Engineer: The target is a DUF2147 domain-containing protein from Hyphomicrobiales: MRIHKTSARAALFGFATLAFACTGSALAQDVSGTWLRDTGASRVRFAKCGEAMCGMLAWLKDTNGPAKVGQRIFYDMKPSGAGKWSGSAFNPEDGKTYSGTMSLSGDILTTSGCVLGGMICRSVKWSRAN

The starting design is an antibody Fv: VH: EVQLVQSGAEVKKPGASVKVSCKASGYTFTDSIPHWVRQAPGQGLEWIGGIVVNRGTAFYRRKFQGRVTMTADTSTSTVYMELSSLRSEDTAVYYCARGDPDDDTYFAYWGQGTLVTVSS VL: DVQVTQSPSSLSASVGDRVTITCRSSQSSDGILPPNELSWYLHKPGKAPQLLIYEASKRASGVPDRFSGSGSGTDFTLTISSLQPEDFATYYCQQSDLDDYTFGQGTKVEIK

Predicted structure:
Amino acid sequence: MRIHKTSARAALFGFATLAFACTGSALAQDVSGTWLRDTGASRVRFAKCGEAMCGMLAWLKDTNGPAKVGQRIFYDMKPSGAGKWSGSAFNPEDGKTYSGTMSLSGDILTTSGCVLGGMICRSVKWSRAN
Amino acid sequence: EVQLVQSGAEVKKPGASVKVSCKASGYTFTDSIPHWVRQAPGQGLEWIGGIVVNRGTAFYRRKFQGRVTMTADTSTSTVYMELSSLRSEDTAVYYCARGDPDDDTYFAYWGQGTLVTVSS
Amino acid sequence: DVQVTQSPSSLSASVGDRVTITCRSSQSSDGILPPNELSWYLHKPGKAPQLLIYEASKRASGVPDRFSGSGSGTDFTLTISSLQPEDFATYYCQQSDLDDYTFGQGTKVEIK
Repeated sequence: MRIHKTSARAALFGFATLAFACTGSALAQDVSGTWLRDTGASRVRFAKCGEAMCGMLAWLKDTNGPAKVGQRIFYDMKPSGAGKWSGSAFNPEDGKTYSGTMSLSGDILTTSGCVLGGMICRSVKWSRAN
Repeated sequence: EVQLVQSGAEVKKPGASVKVSCKASGYTFTDSIPHWVRQAPGQGLEWIGGIVVNRGTAFYRRKFQGRVTMTADTSTSTVYMELSSLRSEDTAVYYCARGDPDDDTYFAYWGQGTLVTVSS
Repeated sequence: DVQVTQSPSSLSASVGDRVTITCRSSQSSDGILPPNELSWYLHKPGKAPQLLIYEASKRASGVPDRFSGSGSGTDFTLTISSLQPEDFATYYCQQSDLDDYTFGQGTKVEIK
């Protein structure tokens, strides 16, 4: 479905909730849950890890590769703007850790891995899995 | 239209350096990531590296690290590749290339190639 | 480093033949993180390479529809449905991975 942008942007940062301790929780809930990669090949589950969000591999279509269910992929994804997070991402296919970002727009989550201090990035899309 | 025009052929001795230029037109140069690719006689295409123009930051195939330097001159919309400590195996046609705007995952545009010959 | 292997290294064919070339990568394009993107090129001696296919299956502008790409994960195929005289060339696949780009060894398509 669509992003609850007005609550994420203004209310979650501002304050009907106390304000910021609570607003961070609302943004975390918006991205929390299970997401299906646009190729259908994997699912990732986001949940709180301390004050950040972490994404763990929840399901794989092909279990014969180096990626394993339960493996943490997205690390320390901290809010970096309305509907946006930044942190780190681990790629089991090459064993490397990249700087990572994600953004939520409606029911589409876009995640990016980056190198060279963010100068080169590639993105993939996820849809909310129910 | 997008054009990539390269400098002319070079003949070099082993141990020397060569600097090949690639002048770009028809697009916003500073938003681009030009790459260099070569083909030695009887061999396939080999990627050498690229440069993020607006940051001046180059990245190279590990094999060339330490021997190659890529630079960009935004005032002339020109990228350069300098290869040092030349060997006979470096004899090749050198191409500059780039993707479409906003997509650097493939090479849609290519220069005409520059033959570099390394011989005693 | 990503390894990219083409098969066959060469083949002989006649005008009108269906030609199939395969490309295998050591890294999956269906991965959890940013995809490795696969593209195909045509190269003739004395000319610059020409992009044929990007994102595994999308034809570049001006490329005839007899060229098609397919595949995902680690296995990709370029197909020429009816070979034309101008198609005798060497074909390369290429995989991009953020700041690391790798060409296959090439497949030479020769007239029978």

How does it sit?

Analyst: Every structure and outcome here is a computed prediction rather than a lab measurement. Numbering is sequential along each chain. In CDR-L1, light Ile32 and Leu33 lie against a largely hydrophobic target surface that includes Leu57, Ile73 and Phe74. In CDR-L3, light Leu98 rests among target Tyr98, Val115, Ile120 and Arg122, while light Tyr101 hydrogen-bonds to that arginine. The heavy chain's CDR-H2 covers target Leu116, Met119 and Ile120.

Engineer: Do heavy P101D and light P34F bring about stronger binding than the start?

Analyst: Yes, stronger binding is predicted, and this becomes the working design. Light Phe34 keeps proline's contacts with target Gly113 and Arg122 and adds Asn91 and Tyr98. Heavy Asp101, in CDR-H3, only grazes target Arg2. The aromatic ring plausibly fills more space, though the paired swaps prevent crediting it alone.

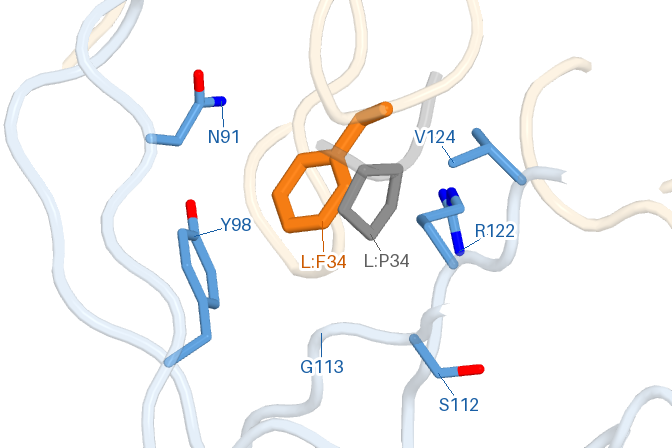
Light P34F near target Asn91, Tyr98 and Arg122, with the old side chain gray, the new one orange and target residues blue. In every panel, a dashed line is a polar contact in that particular model; the description keeps to bonds found in a majority of the models.

Engineer: What is the expected affinity change for light Q27M?

Analyst: None to speak of, so glutamine stays. This CDR-L1 position trades contact with target Asp94 for Glu93, and light Asp100 gains a salt bridge to target Lys96. That acidic loop probably offers methionine little hydrophobic surface.

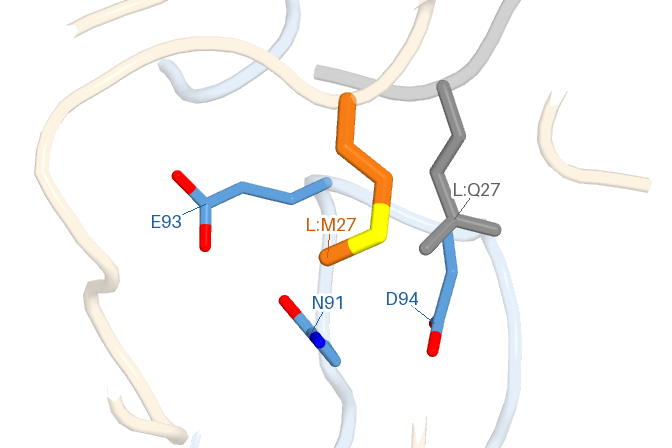
Light Q27M beside target Asn91, Glu93 and Asp94.

Engineer: Is the design with heavy R55F, light F34Q and light D97I predicted to be the better binder?

Analyst: No, predicted worse, and it is dropped. Heavy Phe55 touches target Met119 as arginine did. Light Gln34 loses the ring's contact with target Tyr98 and only brushes its surroundings. Light Ile97, in CDR-L3, removes a negative charge near target Asp94 but forfeits a salt bridge to target Lys96. Either loss could matter.

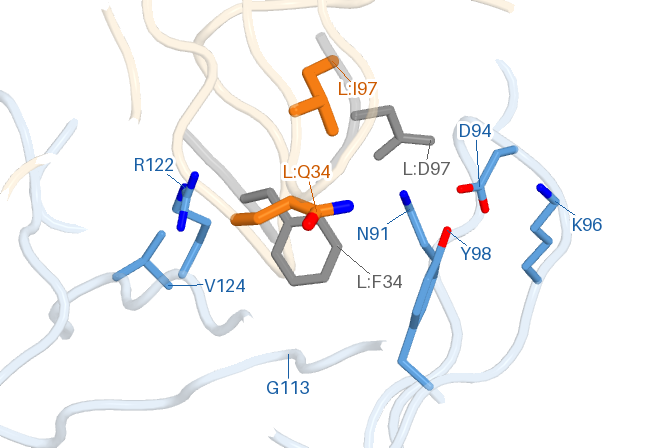
Light F34Q and D97I with target Asp94, Lys96, Tyr98 and Arg122.

Engineer: Does binding rise after heavy F59L, heavy T105E and light L98E?

Analyst: No, predicted binding falls, so none is kept. Heavy Glu105 gains salt bridges to target Arg2 and Arg122, but heavy Leu59 loses target Ile120. Light Glu98 hydrogen-bonds to target Tyr98 while giving up most of leucine's packing and approaching the like-charged target Asp94. The pose shifts. The new polar contacts seemingly cannot repay the lost hydrophobic ones.

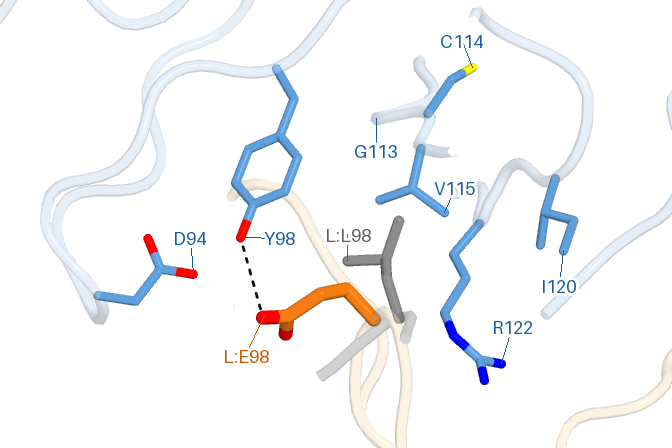
Light L98E among target Asp94, Tyr98, Val115, Ile120 and Arg122.

Engineer: Is light D100E predicted to strengthen or weaken binding?

Analyst: Predicted to weaken it, so aspartate stays. It has no stable target contact from its place in CDR-L3, whereas the longer glutamate forms a salt bridge with target Lys96. The contacts don't explain the decline.

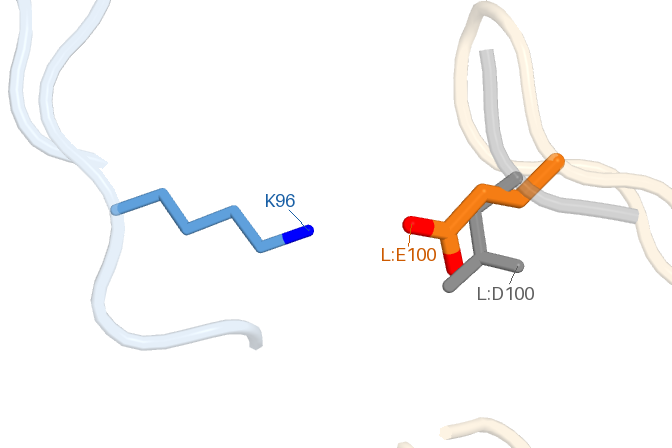
Light D100E with target Lys96.

Engineer: Does light L33V give stronger binding than the working design?

Analyst: Yes, modelled binding is stronger, and the swap carries forward. Leucine touches target Phe74 and Asn91, while valine touches Ala89 and Asn91. The antibody shifts, bringing light Asp30 onto target Thr39 and Ala41 and away from target Asp62, while light Ile32 regains target Trp126. The shorter side chain may let the whole loop settle better.

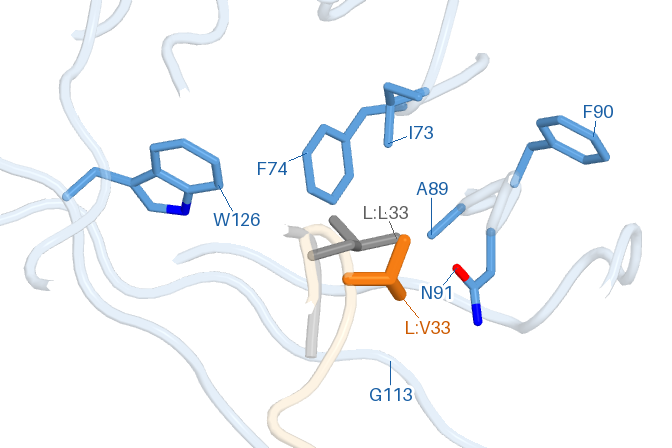
Light L33V with target Phe74, Ala89, Asn91 and Trp126.

Engineer: What affinity change is expected from heavy T57N with heavy F59V?

Analyst: A decrease, so both are discarded. Heavy Asn57 keeps target Met119 and adds Leu116. Heavy Val59 holds target Leu116 but no longer reaches Ile120. Both smaller replacements for heavy Phe59 lose that contact, suggesting the ring's reach matters, though neither is tested alone.

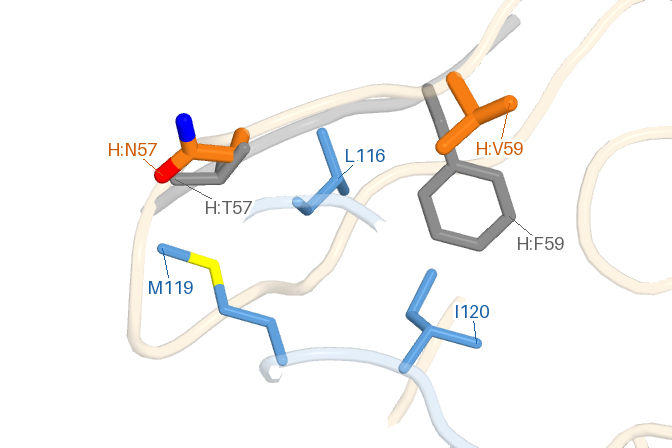
Heavy T57N and F59V beside target Leu116, Met119 and Ile120.

Engineer: Is the light F34V design predicted to bind better?

Analyst: No, predicted worse, and phenylalanine stays. The ring spans target Tyr98 and Arg122, while valine touches only Tyr98. This lone swap supports the value of a large aromatic side chain here.

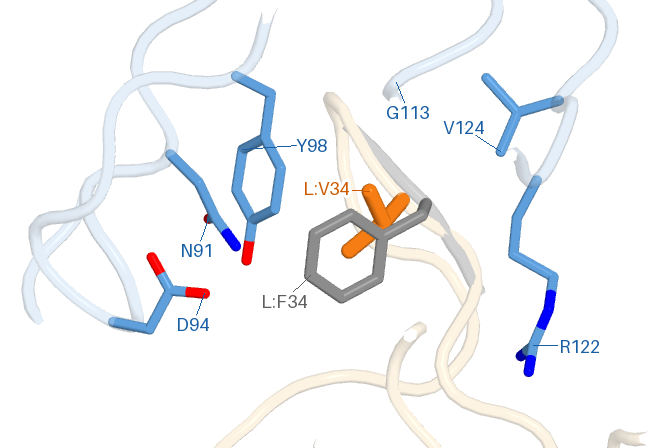
Light F34V near target Tyr98 and Arg122.

Engineer: Does binding rise with light Y101I?

Analyst: No, it is predicted to fall sharply, so tyrosine remains. Isoleucine has no hydroxyl to hydrogen-bond with target Arg122 and finds no lasting contact. Light Asp30 and Ile32 also lose packing, so the tyrosine may help position the wider interface.

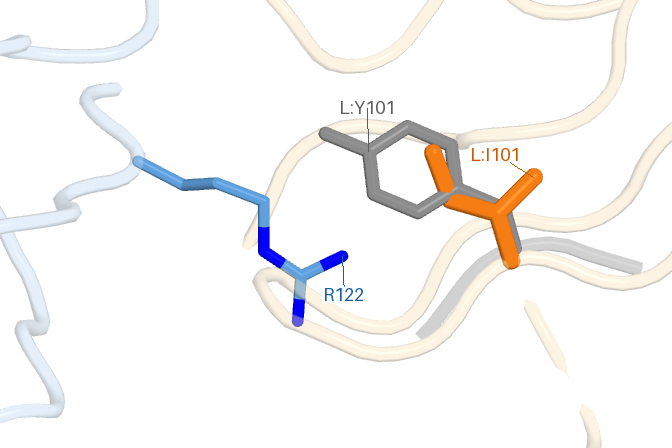
Light Y101I with target Arg122.

Engineer: Would light V33K, F34L and L98A together strengthen or weaken binding?

Analyst: They are predicted to weaken it greatly, and are dropped. The antibody cannot be placed reliably, so its new contacts are unknown. Plausible causes are a long, charged residue where valine meets target Ala89, the missing ring beside target Tyr98, and an alanine too small to replace leucine's broad packing.

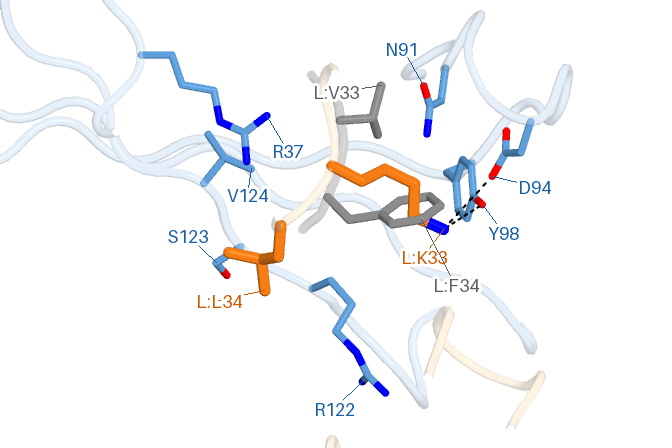
Light V33K and F34L with target Asn91, Tyr98 and Arg122.

Engineer: Does light I32W bring about stronger binding?

Analyst: No, predicted binding is far weaker, so isoleucine stays. It sits against target Leu57, Ile73 and Trp126. Tryptophan keeps Leu57 and Ile73 and spreads to target Ser42, Leu60, Ala67 and Pro92, but loses Trp126. Light Asp30 also leaves target Thr39. The bulk may disturb the loop's fit despite touching more residues.

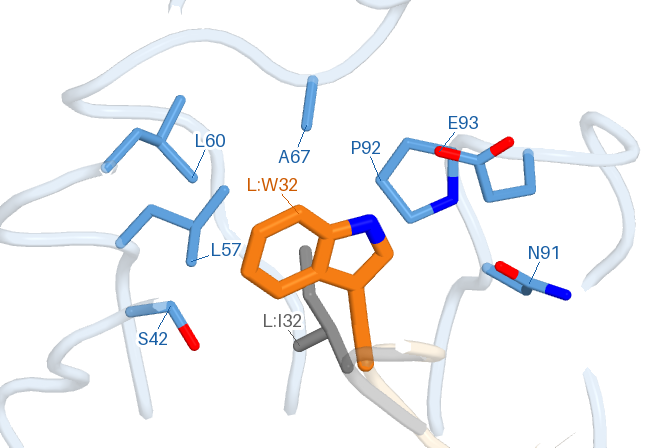
Light I32W among target Ser42, Leu57, Leu60, Ala67 and Pro92.

Engineer: What is the expected affinity change for light G31D, P35Y and Y101S?

Analyst: A large decrease, and the working design stands. Light Asp31 preserves the backbone hydrogen bond to target Arg37 and adds contact with Thr39. Light Tyr35 keeps target Val124 but leaves Arg122 for Thr6. Light Ser101 loses the hydrogen bond to target Arg122, and the pose moves. Given light Y101I, removing that tyrosine could account for much of this.

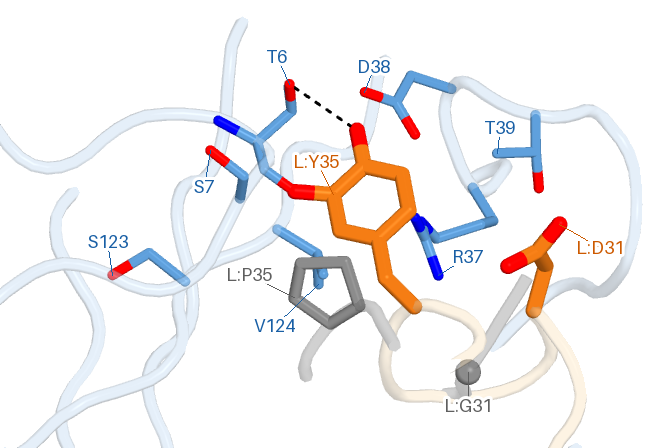
Light P35Y and G31D near target Thr6, Arg37, Thr39 and Val124.

Engineer: Is the design with heavy D103S, light E37Y and light D97S predicted to be the better binder?

Analyst: Yes, predicted better, and it becomes the working design. Light Tyr37, in CDR-L1, lies against target Arg122, where glutamate had no regular partner. Light Ser97 keeps a backbone hydrogen bond to that arginine while removing the negative charge near target Asp94. Heavy Ser103 gives up a salt bridge to target Arg2. Aromatic packing and reduced repulsion may outweigh that loss, but the swaps aren't separated.

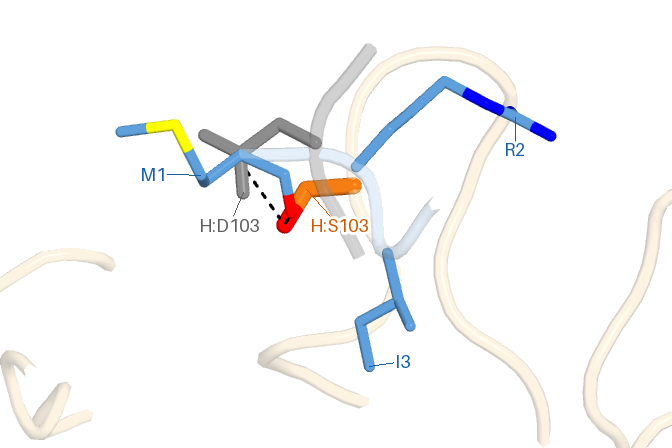
Heavy D103S beside target Met1, Arg2 and Ile3.

Engineer: Does binding rise after heavy I33M, light V33S and light L98T?

Analyst: No, computed binding falls steeply, so none carries forward. Heavy Met33, in CDR-H1, gains target Ile120. Light Ser33 leaves target Ala89 and Asn91 for Trp126. Light Thr98 adds a backbone hydrogen bond to target Arg122 but loses Cys114 and Cys121. The pose shifts, and light Ile32 leaves target Ile73 and Trp126. Making both light positions polar probably unsettles the fit.

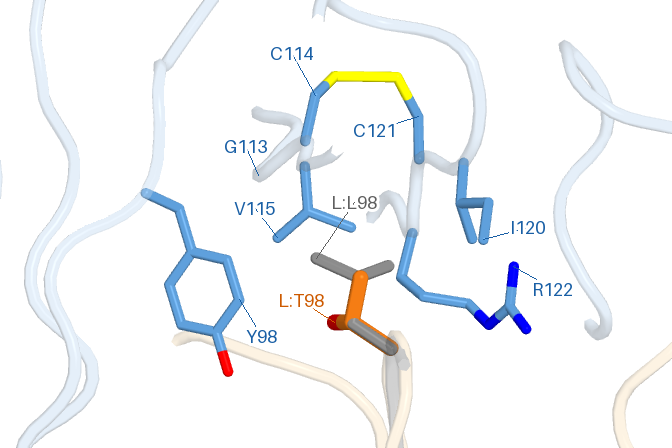
Light L98T among target Tyr98, Cys114, Val115, Cys121 and Arg122.

Engineer: Are heavy V52E and heavy D101Y predicted to strengthen or weaken binding?

Analyst: Predicted to weaken it greatly, so both are rejected. Heavy Val52 rests on target Ile120, whereas glutamate only skims target Met119. Heavy position 101 has no consistent contact either way. A charge facing that hydrophobic patch is the likelier cause, although an indirect effect of the tyrosine remains possible.

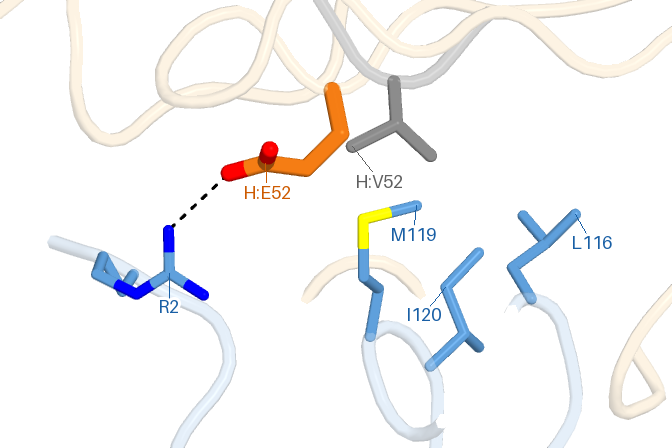
Heavy V52E with target Leu116, Met119 and Ile120.

Engineer: Which design is best overall?

Analyst: The one carrying heavy P101D and D103S with light L33V, P34F, E37Y and D97S. It is predicted to bind far better than the start, with a confidently modelled interface.

Its sequence is: VH: EVQLVQSGAEVKKPGASVKVSCKASGYTFTDSIPHWVRQAPGQGLEWIGGIVVNRGTAFYRRKFQGRVTMTADTSTSTVYMELSSLRSEDTAVYYCARGDDDSDTYFAYWGQGTLVTVSS VL: DVQVTQSPSSLSASVGDRVTITCRSSQSSDGIVFPNYLSWYLHKPGKAPQLLIYEASKRASGVPDRFSGSGSGTDFTLTISSLQPEDFATYYCQQSSLDDYTFGQGTKVEIK

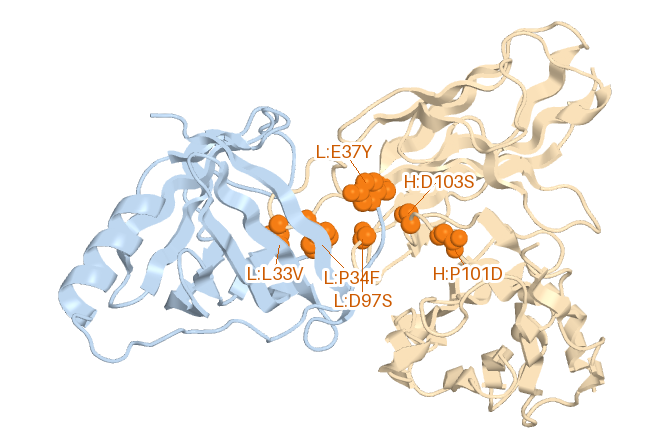
The whole final complex, with the target pale blue, the binder pale orange and side chains that differ from the start as orange spheres.

Engineer: What does this target want from a binder?

Analyst: The predictions favor hydrophobic side chains of fitting size in CDR-L1: isoleucine at light 32, compact valine at 33, and phenylalanine at 34 against target Tyr98. Single swaps support each. They also strongly favor light Tyr101, although its hydrogen bond to target Arg122 is not among the final contacts. That arginine ends up surrounded by light Pro35, Tyr37, Ser96, Ser97 and Leu98.

Combined swaps suggest, less firmly, an aromatic at light 37, a small neutral residue at light 97, leucine at light 98, and heavy Val52 and Phe59 over target Ile120. The predictions disfavor charged or polar replacements at the hydrophobic contacts, tryptophan's bulk at light 32, and relying on an added salt bridge to improve binding.